The starting design was an 82-residue helical minibinder set against the crossover junction endodeoxyribonuclease RuvC, an enzyme that cuts Holliday junctions in DNA. The structures and changes in binding described here were all predicted by computation, and none was measured.

Target sequence: MIILGIDPGLARVGYGLIDCNMTQKKMLDCGIIKTSQDHNDGERMVEITRDLRYLINKWKPQIASVEKFFFYRSSTTIKVVQARGVVIMTLARFRVPILEFPPMQIKLAVTGSGKANKDEVSMAVIRELDLSKPPRPDDASDALAIALTAYYQQRIVK

Starting design: QRLRGYTESTRRLIVRVATNLLRRARDNARSPEEYLAYEALYVGFTSDFAEFLRNPAEYSEEEIEAAAEQARQIERYLRENQ

Folding the sequences together gives this model.
């Protein structure tokens, strides 16, 4: 089963792909979708749609896992909510089922602590996927953690 | 008790922003790109709050305050861009 994890943002969208079964999990790919700063918000959303469609067609994920946002105060609310909307709309258009998790649940699932910092999450991702080095950039590491959370939710294992 | 009143006012704010402000901004969009931007904001906003709107009692005061702050930021954004 292939799971696509998404860490939404308008400037940068983190993505991570894992292949997993009842006993094993392996990273297939990770990275970012980067949008042009010279483009307006609508144009940036078209860029996200285009790159996400490419990833969906290439990997054909059975499930997408997306981070929830609204439980935290942020000065970037508009941009994150827009990016989440584009991601959700695109995944739905390709009929990819979507799971959503708040950050505390992601941290808990991957590290055992809902209060884990970024370094602890990154180290857990390295350990859980048997990686030789940290995923780069940090957005990609976060996206892999989001994908792992869907794996641990027992829907996939059972 | 106080939390319940605040929860309900926050729920009403979210519904008003989604139904009276975001939907109208989308419908009045001047270009396909602007329409996409408001539609994305609508989808991202409503999806993020869907569980809260169904089960508001499951949320802490801190979470409800963050939700209200997010809704007010979107409301402000719409006023400034309309």

The binder rested on its second and third helices. In helix 2, L36, A37, A40, L41 and V43 covered a largely nonpolar patch formed by target M45, V81, Q82, G85, I88 and M89, while D48 made a salt bridge with target R84. Binder F49, F52, Y59 and A66 gathered around F70 and F71 on a target loop. Helix 3 continued along target R73 to I78, where binder Q73 supplied hydrogen bonds.

Round 1 combined A40D, L41E and E69K, and computed binding went down sharply. The variant had no reliable pose, and its swaps were dropped. Binder A40 had lain against target Q82 and G85, and L41 against target V81 and Q82. Burying carboxylates there would probably cost much of their hydration, although a lysine at position 69, beside target R73, may also have hurt.

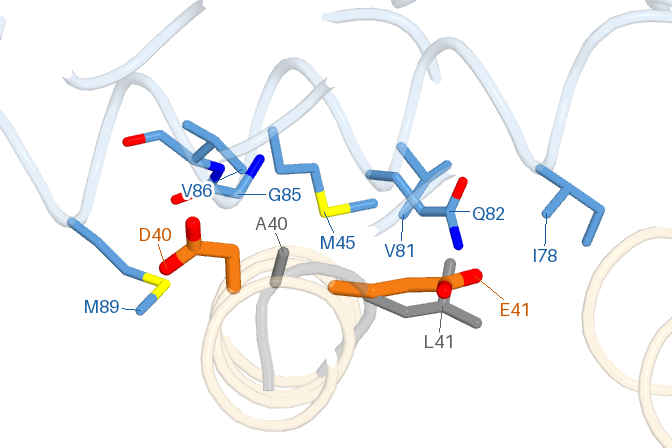
A40D and L41E laid onto the earlier pose near target V81, Q82 and G85, with old side chains gray, new ones orange and target residues blue. Each close-up shows one of several predicted models, with close polar atoms joined by dashes; the discussion ignores those that don't recur across predictions.

Round 2 tried A66G, which was predicted to be tolerated but brought no gain. The alanine methyl had rested on target F71, whereas glycine only grazed F70 and F71. That small contact seemed dispensable, and the starting design remained the best design so far.

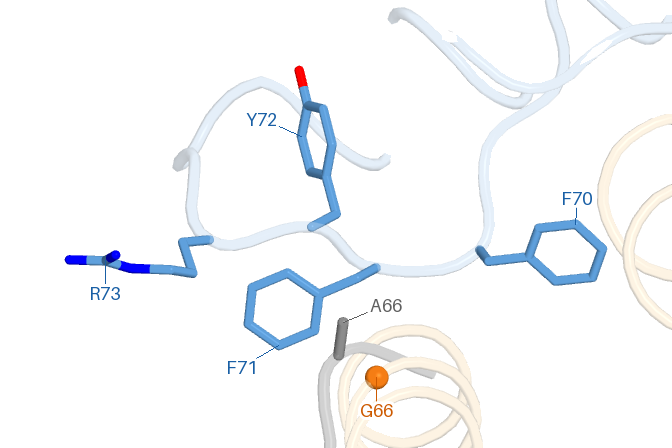
A66G beside target F70 and F71.

In round 3, S47T scored level with the starting design and was not kept. Serine had hydrogen-bonded to target E100, while threonine, with its extra methyl, leaned on target I88. Trading a polar contact for a nonpolar one apparently came out even.

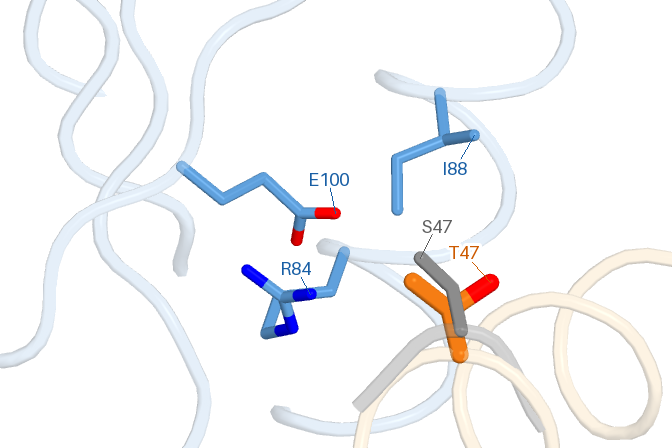
S47T among target R84, I88 and E100.

Round 4 brought together A40L, F49Y and A67G. Predicted affinity was much lower, no dependable pose emerged, and the set was discarded. Binder A40 faced target G85, where helices can approach closely, so leucine may have been too large. However, binder F49 and A67 had both touched target F70, and their replacement could also have contributed.

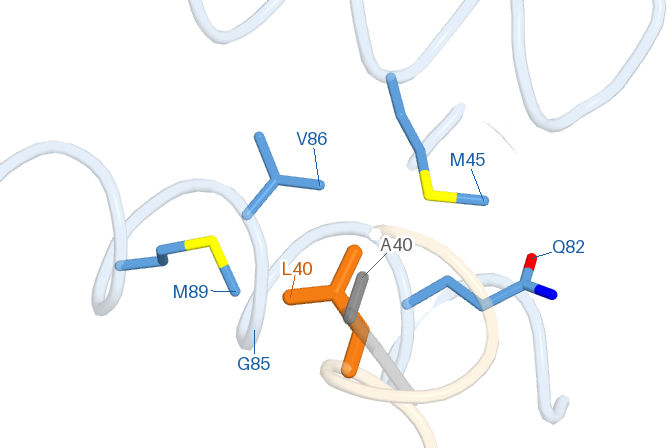
A40L near target M45, Q82 and G85.

Round 5 made L36P, Q70L and Y77M, and computed binding was essentially unchanged. Proline gave up the leucine's contact with target M45. The new L70 met target T76 and V81 in place of F69 and T77, and methionine preserved the tyrosine's contact with target I78. Gains may have offset losses, and none of the swaps was retained.

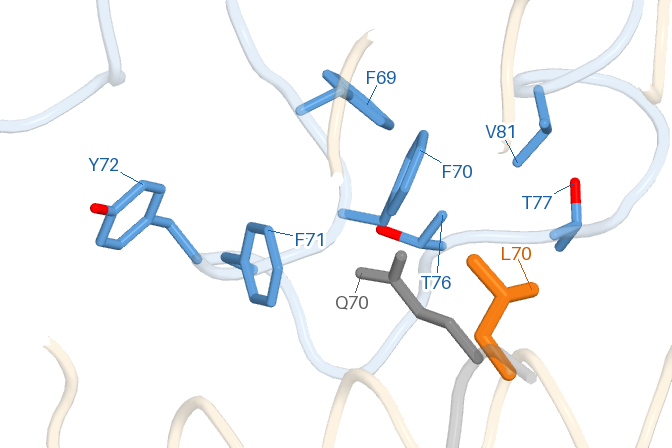
Q70L near target F69, T76, T77 and V81.

With E33R in round 6, predicted affinity stayed about the same. Glutamate had scarcely reached target G42, whereas arginine lay against G42 and E43. Despite the opposite charges, no salt bridge appeared, and the added contact at this edge of the site did not earn the swap a place.

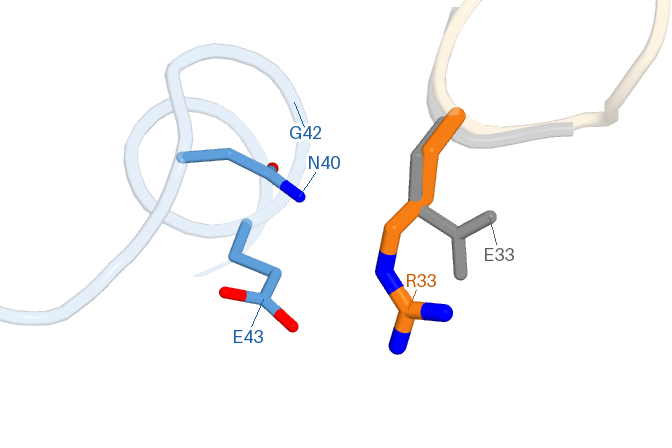
E33R beside target G42 and E43.

Round 7 tested Q70S, which scored above the starting design and became the best design so far. Glutamine had pressed against target F69 and T77. Serine instead hydrogen-bonded to the backbone of target F70 and Y72 and lay against Y72, which also gained contacts with binder F45 and D48. A short hydroxyl side chain probably let the target loop settle closer while satisfying its exposed backbone.

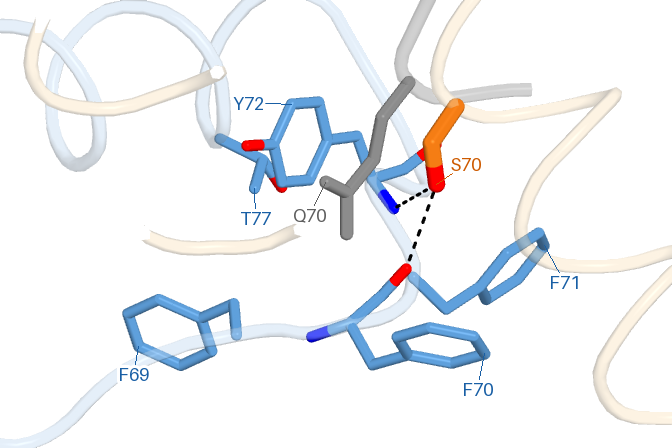
Q70S beside target F69, F70, Y72 and T77.

Round 8 added E51D, Y59F and E69D, and the modelled interface deteriorated, so they were set aside. D51 gained a salt bridge with target K68, and F59 stayed on target F70, but D69 lost the contact glutamate had made with target F71. The hydrogen bond from binder D48 to the target F69 backbone also disappeared. The new salt bridge evidently did not rescue the combination.

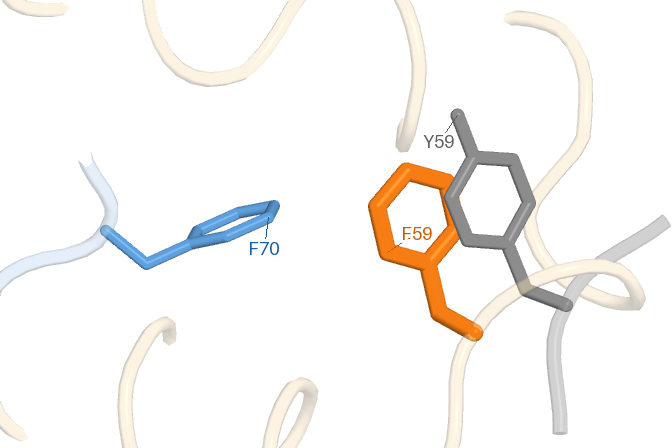
Y59F beside target F70.

In round 9, L36W, D48N and I74W were together predicted to be severely damaging and were rejected. No trustworthy pose remained. Asparagine removed the charge that had paired with target R84, while the tryptophans had to fit where binder L36 met target M45 and binder I74 met target Y72 and I78. Crowding was a plausible cause, but the effects could not be separated.

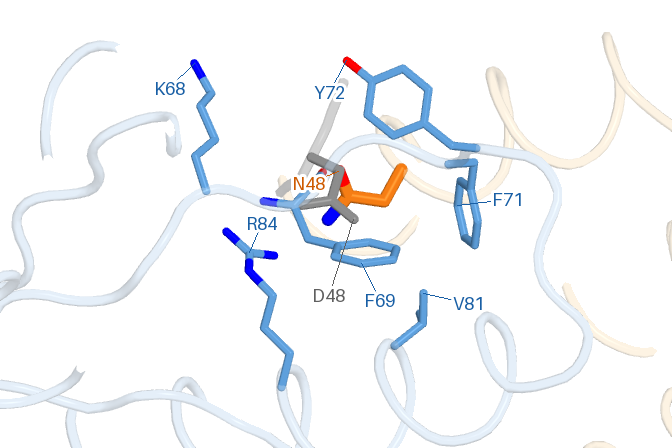
D48N near target F69, Y72 and R84.

Round 10 combined F45L, D48Q and I74A. Computed binding went up, and this became the best design so far. Q48 lay against target F71, giving up the aspartate's hydrogen bonds and its salt bridge with target R84. L45 and A74 lost their predecessors' contacts with target Y72 and only brushed V81 and I78, respectively. Elsewhere, binder L36 reached target V46 and V86, and binder A37 reached target D41. Smaller side chains may have let the helices reseat, though no single swap could be credited. The salt bridge was clearly not required in this combination.

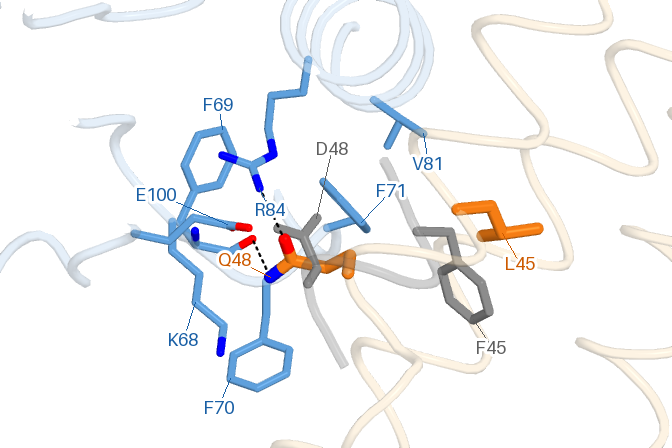
D48Q and F45L near target F69, F71, V81 and R84.

Round 11 made Y59F, E69D and S70T, and predicted affinity was higher, so all were carried into the best design so far. Binder positions 59 and 69 had by then lacked steady contacts, but F59 now met target F70 and D69 met target R73. Threonine rested on target T77, which serine had only skimmed, and binder F52 came against target F70. Since Y59F and E69D had belonged to the losing set in round 8, their value probably depended on the residues around them.

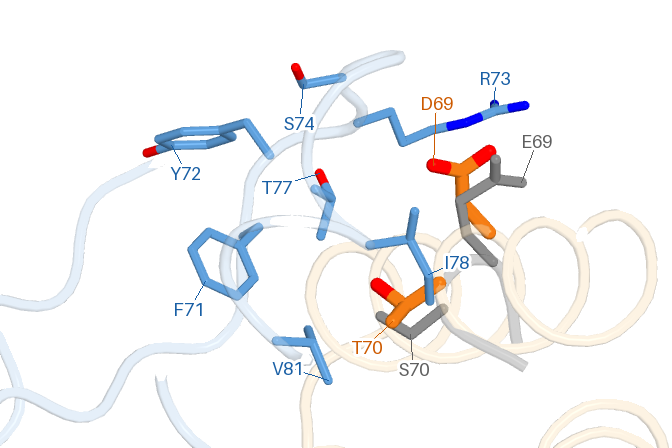
S70T and E69D near target R73 and T77.

Round 12 introduced T19A, F49Y and A50S, which scored far below the best design so far and were abandoned. The variant could not be placed with confidence. Of the original residues, only binder F49 had steadily touched the target, at F70. Changes at the other positions might have disturbed the binder's own fold, but the contacts did not settle the cause.

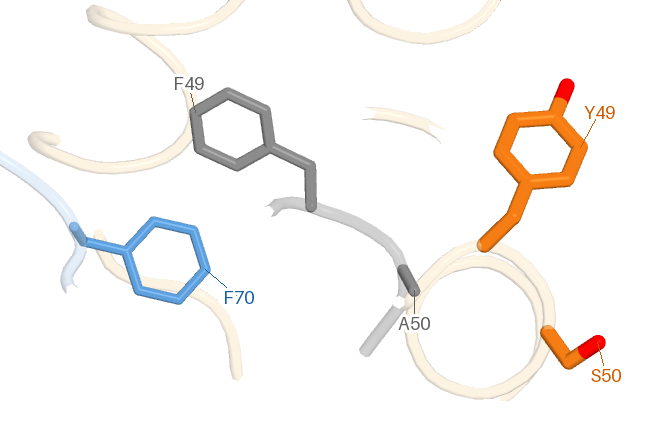
F49Y and A50S laid onto the earlier pose near target F70.

In round 13, R4A, F49Y and A66G left computed binding roughly where it was and were not adopted. Binder position 4 stayed away from the target, Y49 lost the phenylalanine's contact with target F70, and G66 barely reached target F71. Tyrosine could therefore be tolerated at position 49, making it unlikely that F49Y alone explained the earlier large drops.

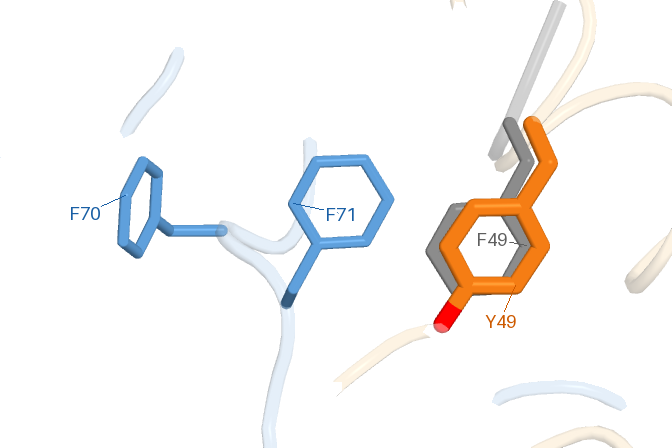
F49Y near target F70 and F71.

Round 14 tried A66L, which was predicted to be neutral and was not kept. Leucine maintained the contact with target F71 and extended to target R73. With glycine, alanine and leucine all faring alike, binder position 66 appeared to be fairly indifferent to size.

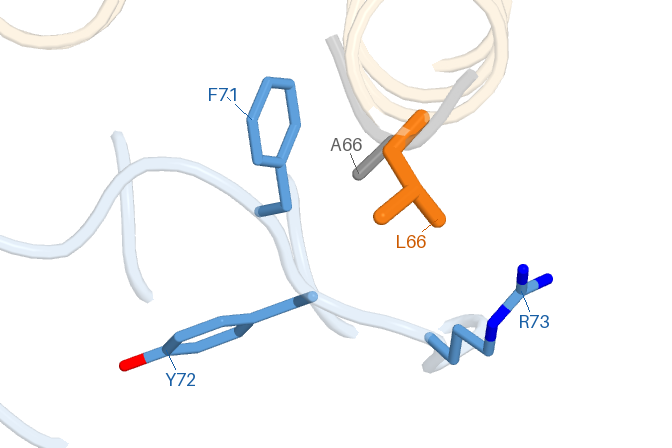
A66L beside target F71 and R73.

Round 15 combined L36A, F49Y and Y77L, and the modelled interface deteriorated greatly. With no credible pose, the swaps were discarded. Binder L36 had covered target M45, V46 and V86, which alanine would struggle to span. Binder Y77 had hydrogen-bonded to target D41 and Q82, which a leucine side chain cannot do. Both positions had tolerated change in round 5, but their contacts had since grown richer, perhaps making them harder to replace.

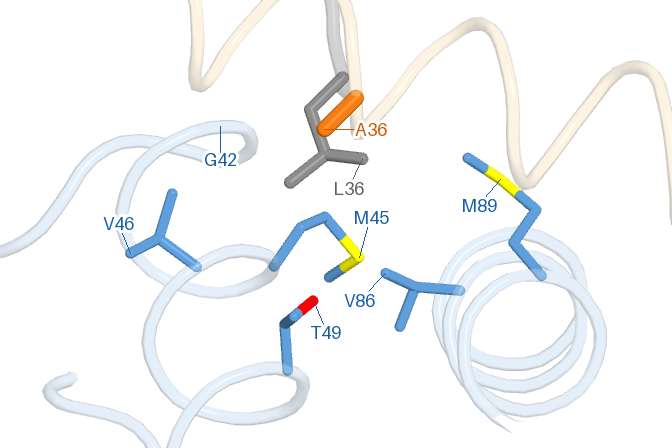
L36A laid onto the earlier pose near target M45, V46 and V86.

In round 16, Q73Y made predicted affinity much lower and was rejected. Glutamine had hydrogen-bonded to the backbone of target S74 and I78. Tyrosine still touched both residues but made neither bond, and distant contacts from binder E33 and L36 were lost as well. Because this swap came alone, it suggested that the amide, able both to donate and to accept hydrogen bonds, helped hold the binder in position.

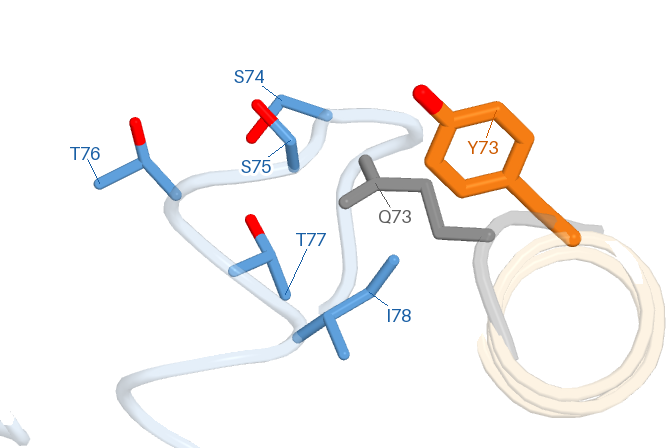
Q73Y beside target S74, S75 and I78.

Round 17 made S47R, R72K and Q73F, a set predicted to be highly damaging and not retained. No reliable pose was found. Phenylalanine could not supply the glutamine's hydrogen bonds, consistent with round 16. In addition, S47R placed a positive charge where serine had hydrogen-bonded to target R84, while R72K kept one close to target R73. The loss could not be assigned to any one of them.

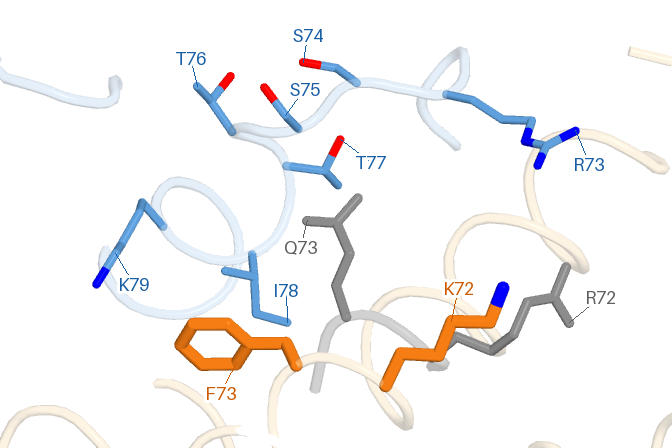
Q73F and R72K laid onto the earlier pose near target R73, S74 and I78.

The best design overall came from round 11. It carried F45L, D48Q, Y59F, E69D, Q70T (by way of serine) and I74A, scored far above the start, and had a confidently predicted interface.

Final design: QRLRGYTESTRRLIVRVATNLLRRARDNARSPEEYLAYEALYVGLTSQFAEFLRNPAEFSEEEIEAAADTARQAERYLRENQ

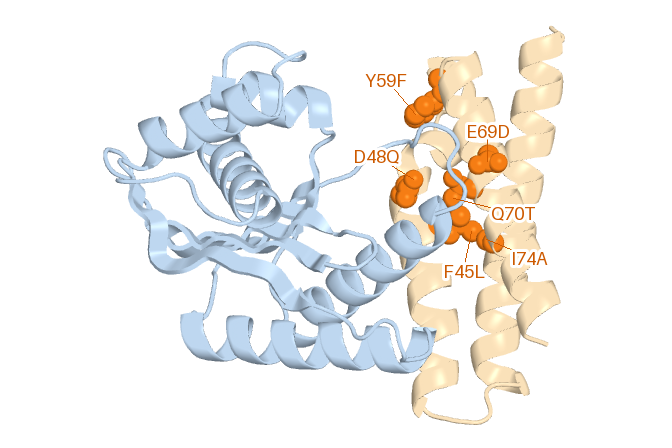
The final complex, with the target pale blue, the binder pale orange and the side chains that differ from the start as orange spheres.

For this target, the predictions favored a nonpolar face on binder helix 2, with L36, a small A40, L41 and V43 covering the patch around target M45, V81, G85, V86 and M89. Phenylalanines at binder positions 49, 52 and 59 surrounded target F70, though not every one of these contacts was essential. The clearest single-swap evidence favored serine over glutamine at binder position 70, where the similarly small threonine also served, and glutamine over tyrosine at position 73 to bond with the target backbone. Binder Q48 bonded to the target F69 backbone in the final model, and binder Y77 to target D41 and Q82.

The predictions argued against an aromatic ring at binder position 73. Less certainly, since these swaps came in groups, they disfavored charge at 40 and 41, extra bulk at 36, 40 and 74, and stripping L36 and Y77 together from the final interface. Additional contacts at binder positions 33 and 66 brought no predicted benefit.